# Interface chemistry of a minibinder against an Actinomycetota transcriptional repressor

The target is a transcriptional repressor from Actinomycetota, or possibly one domain of it.

Target sequence: MVTRAYAVAVNLEVELRTHGYRVTTARRVVWNILSATGEHLTAPTITSRVHAVDPSINSASVYRALTLFAELGLVRESRYDDASTWEPFHDDAAIHLVCSECGQVMHHDTELVPRLRRAIQVTTDFAPDEIDVRVSGRCDHCPAESST

Starting binder: SRRALRRLGRVPRSMRRRQSALMAAHRSVRRFFQRNPDIGLSPEEKQAVLYALEDVPDAFMAWVFRPDGEDDQ

Structure prediction before any mutation:
């Protein structure tokens, strides 16, 4: 069966070995957690999920994996409300919905981001490397009252 | 302040820049090996050098996240 090429773009072991890095259990576990979710996750949330899989992996190993993945272009670090969240790198297919009340970040897949990339490329001589669309608002989880 | 960093889910920008700089050294040496295949090192020796360069950023991050009386494995 032919898989969708753009949906399975990364073989972590190949990427690590190609760049001269070790393949470790911590790196596999962190990658699996990020790849299985559509959510942007903070390092503490990732650490908690890692501990559910393998309690021997500490927070330092989680942060090392995230930093390494970002250096290799495998994940995107996004800064919202003075915190960092992490997700696998995607070809600009999603926008980020940020709750200004609780700080929750969701992503929403849309063809509008690829269309924006093409529009910029067609109407200008600019070649975008990365498009990061952030929409601030209030999630259903937060009450309409905005006093903090 | 390491407790505050964990609660906020981030590492200070200066520490992230240090980590990135250490990883850049690893990339520079890897690219040097690719551009200079005749330097008299076996593939195993080149891999050992790159693994050693990986250990420096790993040690730095272990220090940043070291326990200070609160269990964080």
């Amino acid at each position: 069966m032919v898989t969708r090429a753009y949906a399975v773009a990364v073989n972590l072991e190949v990427e690590l070995r190609t760049h001269g890095y070790r393949v470790t259990t911590a790196r596999r576990v962190v990658w699996n957690i990020l790849s299985a979710t559509g959510e942007h996750l903070t390092a503490p949330t990732i650490t908690s999920r890692v501990h559910a899989v393998d309690p021997s992996i500490n927070s330092a190993s989680v942060y090392r994996a995230l930093t390494l993945f970002a250096e290799l272009g495998l994940v995107r670090e996004s800064r919202y409300d003075d915190a960092s969240t992490w997700e696998p790198f995607h070809d600009d297919a999603a926008i980020h919905l940020v709750c200004s009340e609780c700080g929750q970040v969701m992503h929403h897949d849309t063809e509008l981001v690829p269309r924006l990339r093409r529009a910029i490329q067609v109407t200008t001589d600019f070649a975008p490397d990365e498009i990061d669309v952030r929409v601030s608002g209030r999630c259903d989880h937060c009450p309409a009252e905005s006093s903090t | 302040s390491r407790r505050a960093l964990r609660r906020l889910g981030r590492v200070p920008r200066s520490m992230r820049r240090r980590q990135s700089a250490l990883m850049a050294a690893h990339r520079s040496v890897r690219r040097f090996f690719q551009r200079n295949p005749d330097i008299g090192l076996s593939p195993e020796e080149k891999q050992a050098v790159l693994y050693a360069l990986e250990d420096v950023p790993d040690a730095f991050m272990a220090w940043v996240f070291r326990p200070d009386g609160e269990d964080d494995q």

All structures and binding outcomes described here come from computation, and none has been measured.

## Helix 3 and the N-terminal loop

The first trial makes D58T in binder helix 3, where Asp58 forms salt bridges with target Arg27 and Arg64. The edit is predicted to be deleterious, and the starting design remains the running best. The variant has no reliable pose; threonine lacks the charge that pairs with these arginines, which may matter in this background.

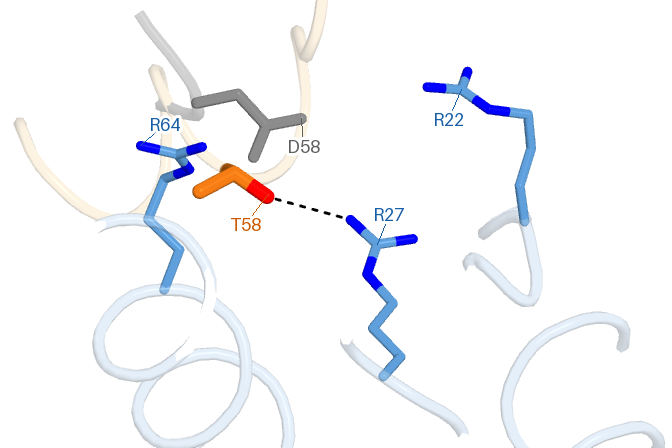
D58T is shown near target Arg22, Arg27 and Arg64, with the old side chain gray, the new one orange and target residues blue. The close-ups each come from a single predicted structure, whose polar contacts are dashed; the description keeps to bonds found in a majority of the models.

L8A shortens a binder loop leucine that has no consistent contact with the target. By the score, the variant is inferior to the running best. Its placement is uncertain, and the contacts do not explain the loss.

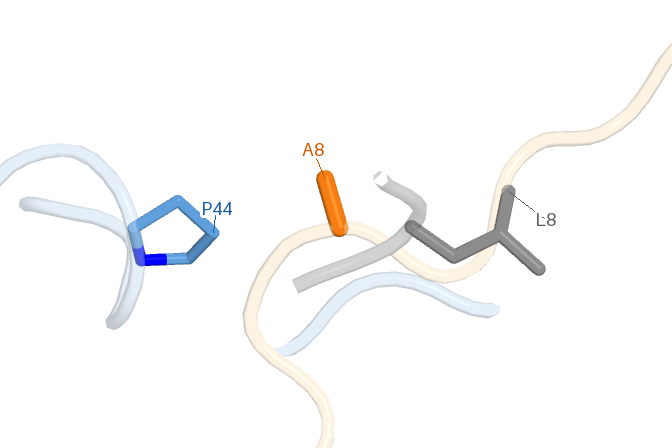
L8A is shown with target Pro44.

## The loop and helix 2 around target Tyr63 and Thr67

G9L/M23R/F65M alters three parts of the binder. The backbone of loop residue Gly9 hydrogen-bonds to target Tyr63, Met23 in helix 2 rests against target Thr67, Leu68 and Glu71, and Phe65 in helix 3 covers target Ser59, Ala60 and Tyr63. The combination is predicted to be damaging. No dependable complex emerges, and although disturbed nonpolar packing is a plausible cause, no single edit can be blamed.

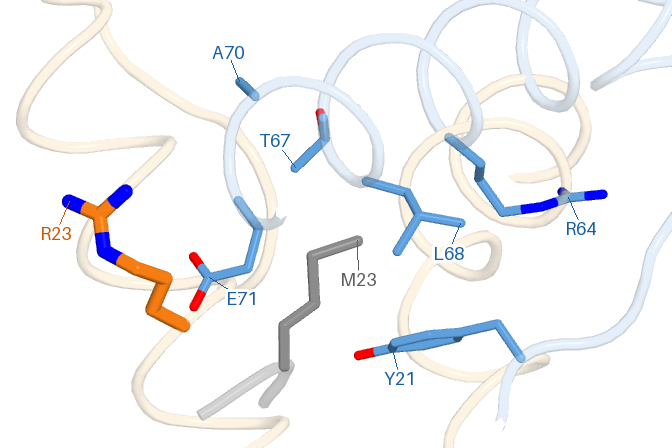
M23R is overlaid on the earlier pose near target Thr67, Leu68 and Glu71.

In R10E/Q19N, binder Arg10 is a loop residue without a regular partner, while Gln19 in helix 2 only grazes target Thr67. The pair is predicted to be strongly advantageous and becomes the running best. Asn19 hydrogen-bonds to Thr67, and Glu10 lightly brushes target Pro44, Tyr63, Asp82, Ala83 and Ser84. Elsewhere, binder Glu54 gains a salt bridge with target Arg64. The shorter amide may sit better against the threonine hydroxyl, but the contributions of the two edits cannot be separated.

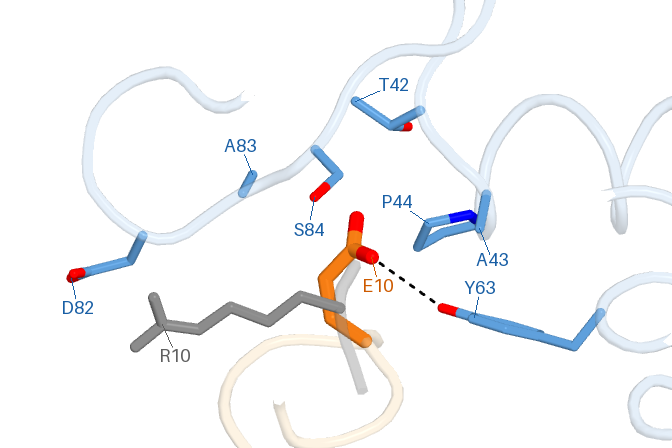
R10E is shown among target residues including Pro44, Tyr63 and Asp82.

G9L/F65M is made on this new background, where binder Gly9 skims target Pro44 and Tyr63 and Phe65 keeps its original partners. The result is far inferior by the score. It cannot be placed with confidence, even with Met23 intact. Leucine may restrict a loop that needs glycine's flexibility, or methionine may be a poor substitute for a flat ring.

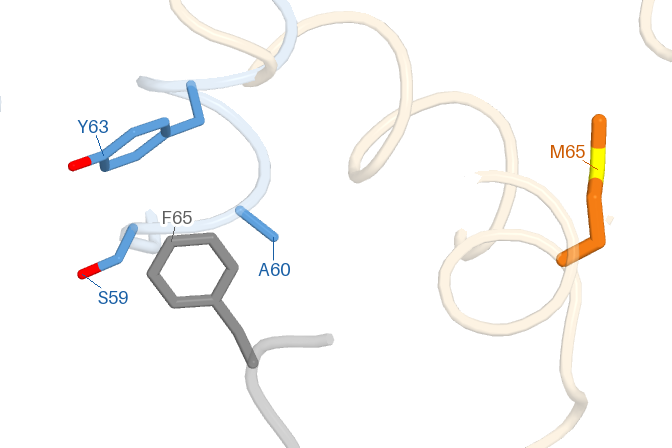
F65M is superimposed on the earlier pose beside target Ser59, Ala60 and Tyr63.

## Helix 3 along the target's arginines and the Ala60 surface

D58T is now applied to the running best, in which binder Asp58 pairs with target Arg64 alone. It is predicted to be severely deleterious. The binding mode is unresolved, suggesting that removal of this charge is costly when the neighbouring residues are unchanged.

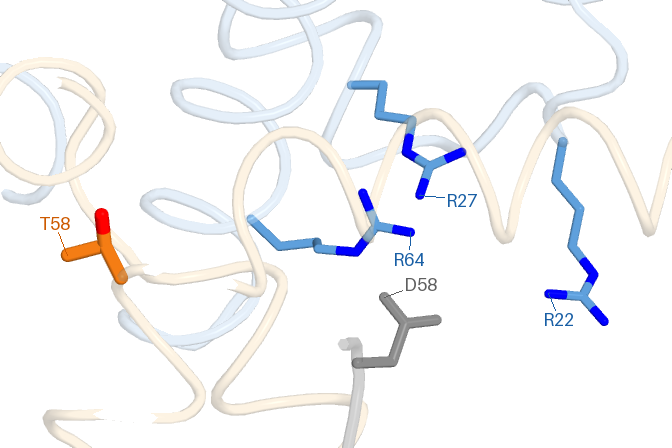
D58T is laid onto the earlier pose with target Arg22, Arg27 and Arg64.

F65W enlarges the binder ring that lies over target Ser59, Ala60 and Tyr63. The score makes this variant far inferior to the running best. No convincing pose is found, perhaps because the bulkier indole cannot fit against the target helix as phenylalanine does.

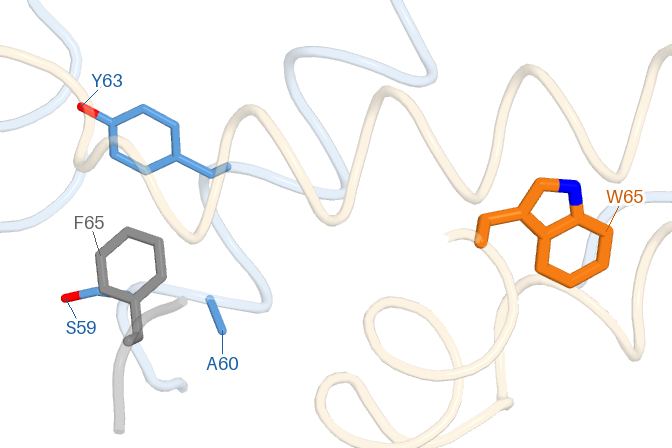
F65W is overlaid on the earlier pose next to target Ser59, Ala60 and Tyr63.

R30E/E54K reverses two binder charges. Arg30 in helix 2 leans on target His19, while Glu54 in helix 3 touches target Tyr21, hydrogen-bonds to the Arg22 backbone and forms salt bridges with Arg27 and Arg64. The reversal is predicted to be highly damaging, and it leaves the complex ill-defined. Repulsion between lysine and the arginines is a likely cause, although R30E may contribute.

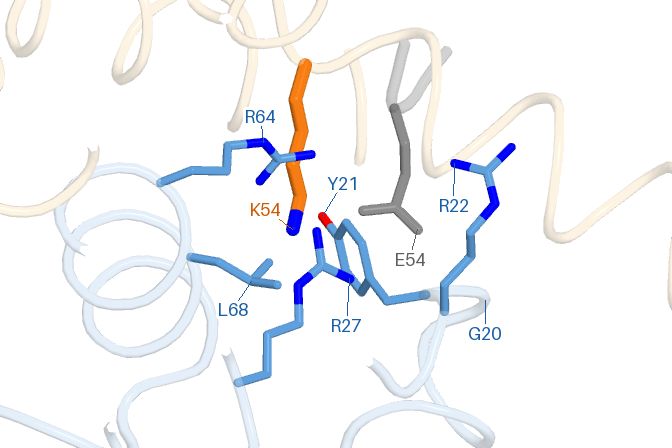
E54K is placed on the earlier pose near target Tyr21, Arg22, Arg27 and Arg64.

P57Y/D58E/F65I changes helix 3, where binder Pro57 rests on target Arg64, Asp58 pairs with that arginine, and Phe65 covers the surface around target Ala60. This variant is markedly inferior by the score. In a shifted pose, Tyr57 hydrogen-bonds to the Arg64 backbone, Glu58 bridges target Arg27 and Arg64, and Ile65 reaches target Ala60 and Tyr63 but not Ser59. However, binder Asn19 loses its bond to target Thr67, and binder Glu54 its salt bridge with Arg64. The new contacts apparently fail to repay those displaced.

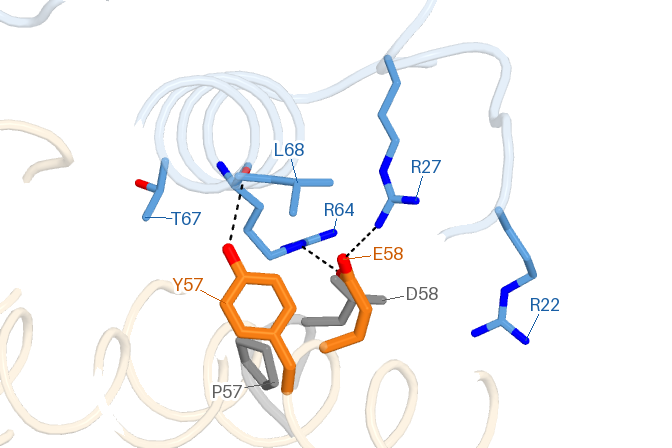
P57Y and D58E are shown with target residues including Arg27, Arg64 and Thr67.

F65E puts a carboxylate in place of the binder ring that meets target Ser59, Ala60 and Tyr63. The edit is predicted to be strongly deleterious. Glu65 finds no lasting contact, and the pose moves, breaking the salt bridge of binder Glu54 with target Arg64 and the packing of binder Pro57 and Met61 on Arg64 and Tyr63, respectively. This uncharged patch probably needs a hydrophobic partner to hold helix 3 in position.

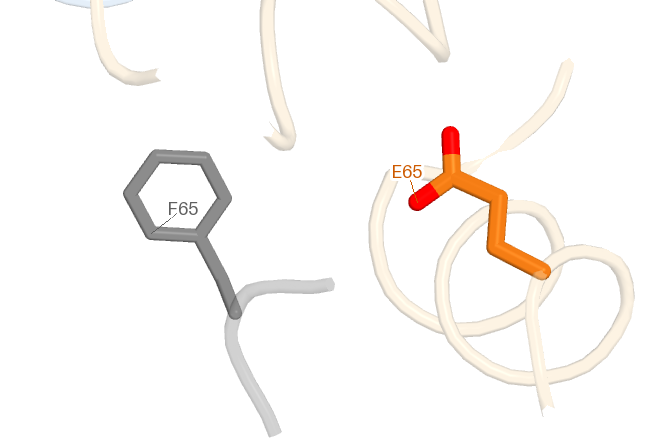
F65E is shown with the old binder laid onto the new pose and no target residue near enough to draw.

M61F replaces the binder methionine one turn away, which lies against target Ala60 and Tyr63. By the score, it is far inferior to the running best. No pose is well supported; a rigid ring may be unable to follow a surface to which methionine adapts.

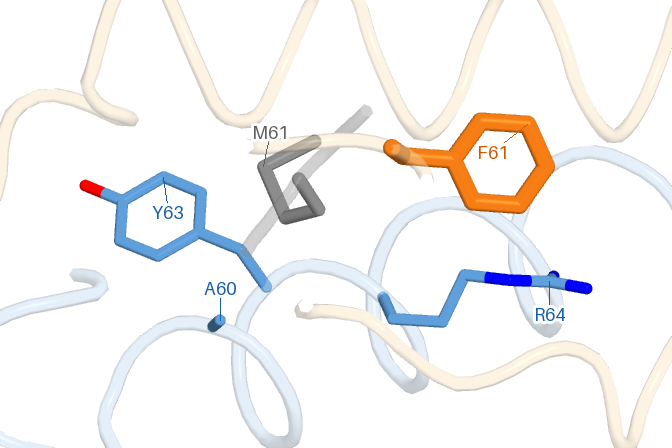
M61F is superimposed on the earlier pose by target Ala60, Tyr63 and Arg64.

P57A removes the helix 3 proline that contacts target Arg64. The edit is predicted to be beneficial and is carried forward. Ala57 still touches Arg64, but the pose shifts and binder Leu8 settles against target Ala43, Val62 and Tyr63. Binder Arg13 also escapes the like charge of target Arg79, while binder Arg16 loses its salt bridge with target Glu77 and binder Met23 leaves target Leu68. Alanine restores a backbone NH and favors helical geometry, so the gain may reflect a better-seated helix.

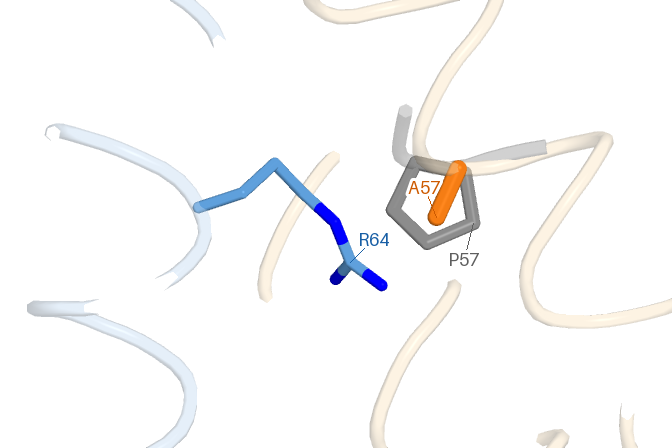
P57A is shown beside target Arg64.

E54L makes a binder acid nonpolar. In the running best, Glu54 lies against target Tyr21 and Arg22, bonds to the Arg22 backbone and pairs with Arg27 and Arg64. The change is predicted to be very damaging, and no trustworthy arrangement results. Leucine offers similar bulk without the polar interactions, which points to the carboxylate as the important feature.

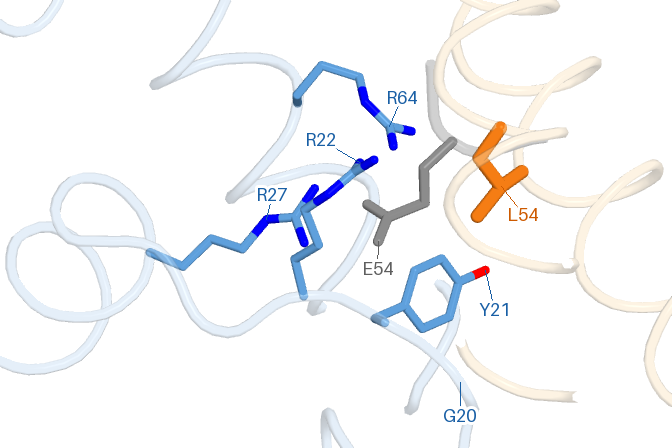
E54L is overlaid on the earlier pose among target Tyr21, Arg22, Arg27 and Arg64.

## Contacts around target Tyr21 and Asp82

A4L/A57Q/D58T combines an edit at binder Ala4, which lies in helix 1 without a stable target contact, with edits at Ala57 and Asp58, both partners of target Arg64. The variant is superior by the score and becomes the running best. Gln57 packs against and hydrogen-bonds to both target Tyr21 and Arg64, Thr58 only grazes Arg64, and Leu4 remains unengaged. Binder Glu10 and Met61 gain packing on target Asp82 and Ala60, respectively, while binder Leu8 loses its contacts. Since D58T alone is unfavorable in both earlier backgrounds, glutamine may compensate for the lost salt bridge, although no variant isolates its effect.

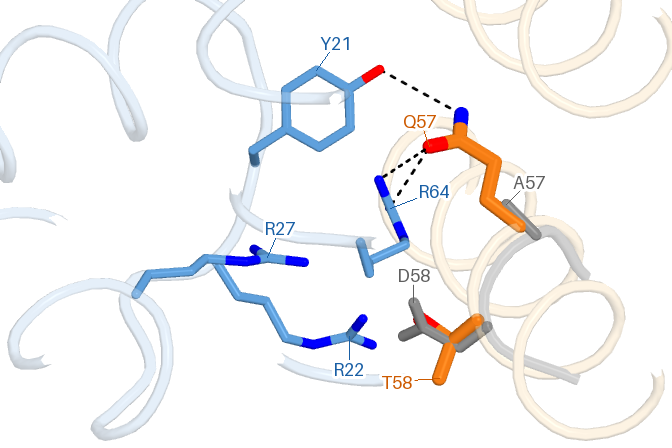
A57Q and D58T are shown with target Tyr21, Arg22, Arg27 and Arg64.

E10K/N19Q/Y51K alters binder Glu10, which touches target Asp82, Asn19, which bonds to target Thr67, and Tyr51 in helix 3, which lies on target Tyr21 and Arg22. Together the edits are predicted to be highly deleterious. The binder's position becomes uncertain. Lysine near Arg22 may be repelled, and the longer amide may forfeit the Thr67 bond, but the causes are confounded.

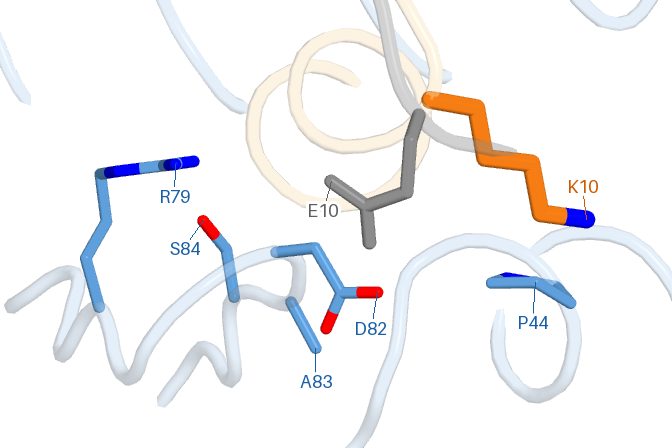
E10K is laid onto the earlier pose near target Pro44, Arg79 and Asp82.

E54Y/M61I replaces binder Glu54, now paired with target Arg22, Arg27 and Arg64, and Met61, which spans target Ala60, Tyr63 and Arg64. The variant is far inferior by the score and has no credible pose. Loss of the carboxylate would fit the other trials at position 54, and β-branched isoleucine may also pack poorly.

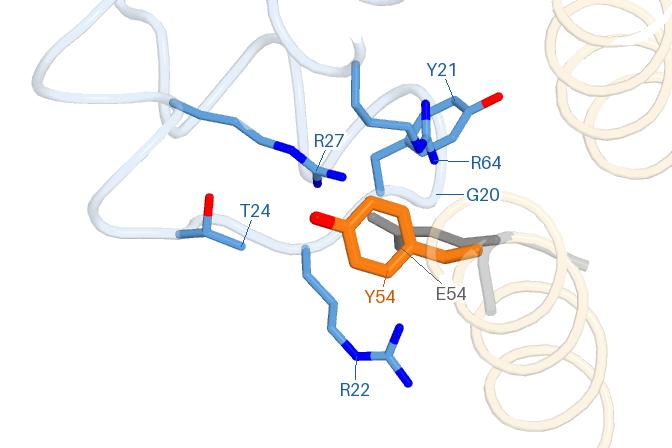
E54Y is superimposed on the earlier pose with target Tyr21, Arg22, Arg27 and Arg64.

## The interface as a whole

The best design carries A4L/R10E/Q19N/P57Q/D58T. It is far superior to the starting design by the score, and its interface is predicted with confidence.

Final binder: SRRLLRRLGEVPRSMRRRNSALMAAHRSVRRFFQRNPDIGLSPEEKQAVLYALEDVQTAFMAWVFRPDGEDDQ

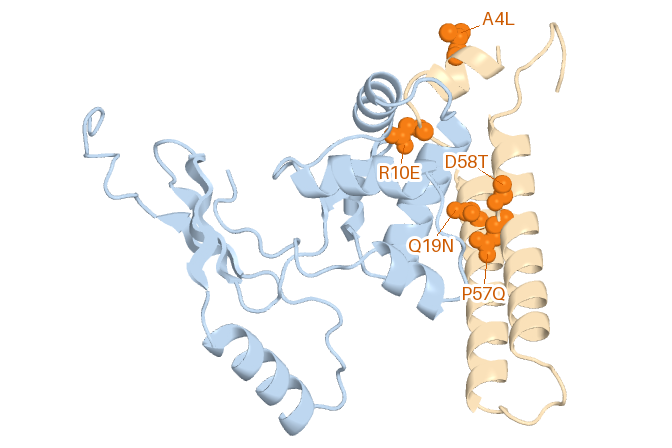
The final complex is shown with the target pale blue, the binder pale orange and the side chains that differ from the start as orange spheres.

The predictions favor a binder whose helix 3 offers two kinds of chemistry. Facing target Tyr21 and the arginines, they favor a carboxylate at position 54, supported by Tyr51, Asp55 and a hydrogen-bonding glutamine at 57. Facing target Ala60 and Tyr63, they favor flexible methionine at 61 and phenylalanine at 65. Binder Asn19, bonded to target Thr67, is favored together with Glu10. Binder Met23, His26, Arg27 and Arg30 complete the modelled contact along helix 2, although none is tested alone.

The predictions disfavor removing the charge at binder position 54, placing a ring at 61, or making 65 larger or acidic. The aliphatic replacements at 65 also fare poorly, though they are tested only in combination. Alanine is preferred to proline at 57, and giving up Asp58 is favorable only in the design that also carries Gln57 and Leu4.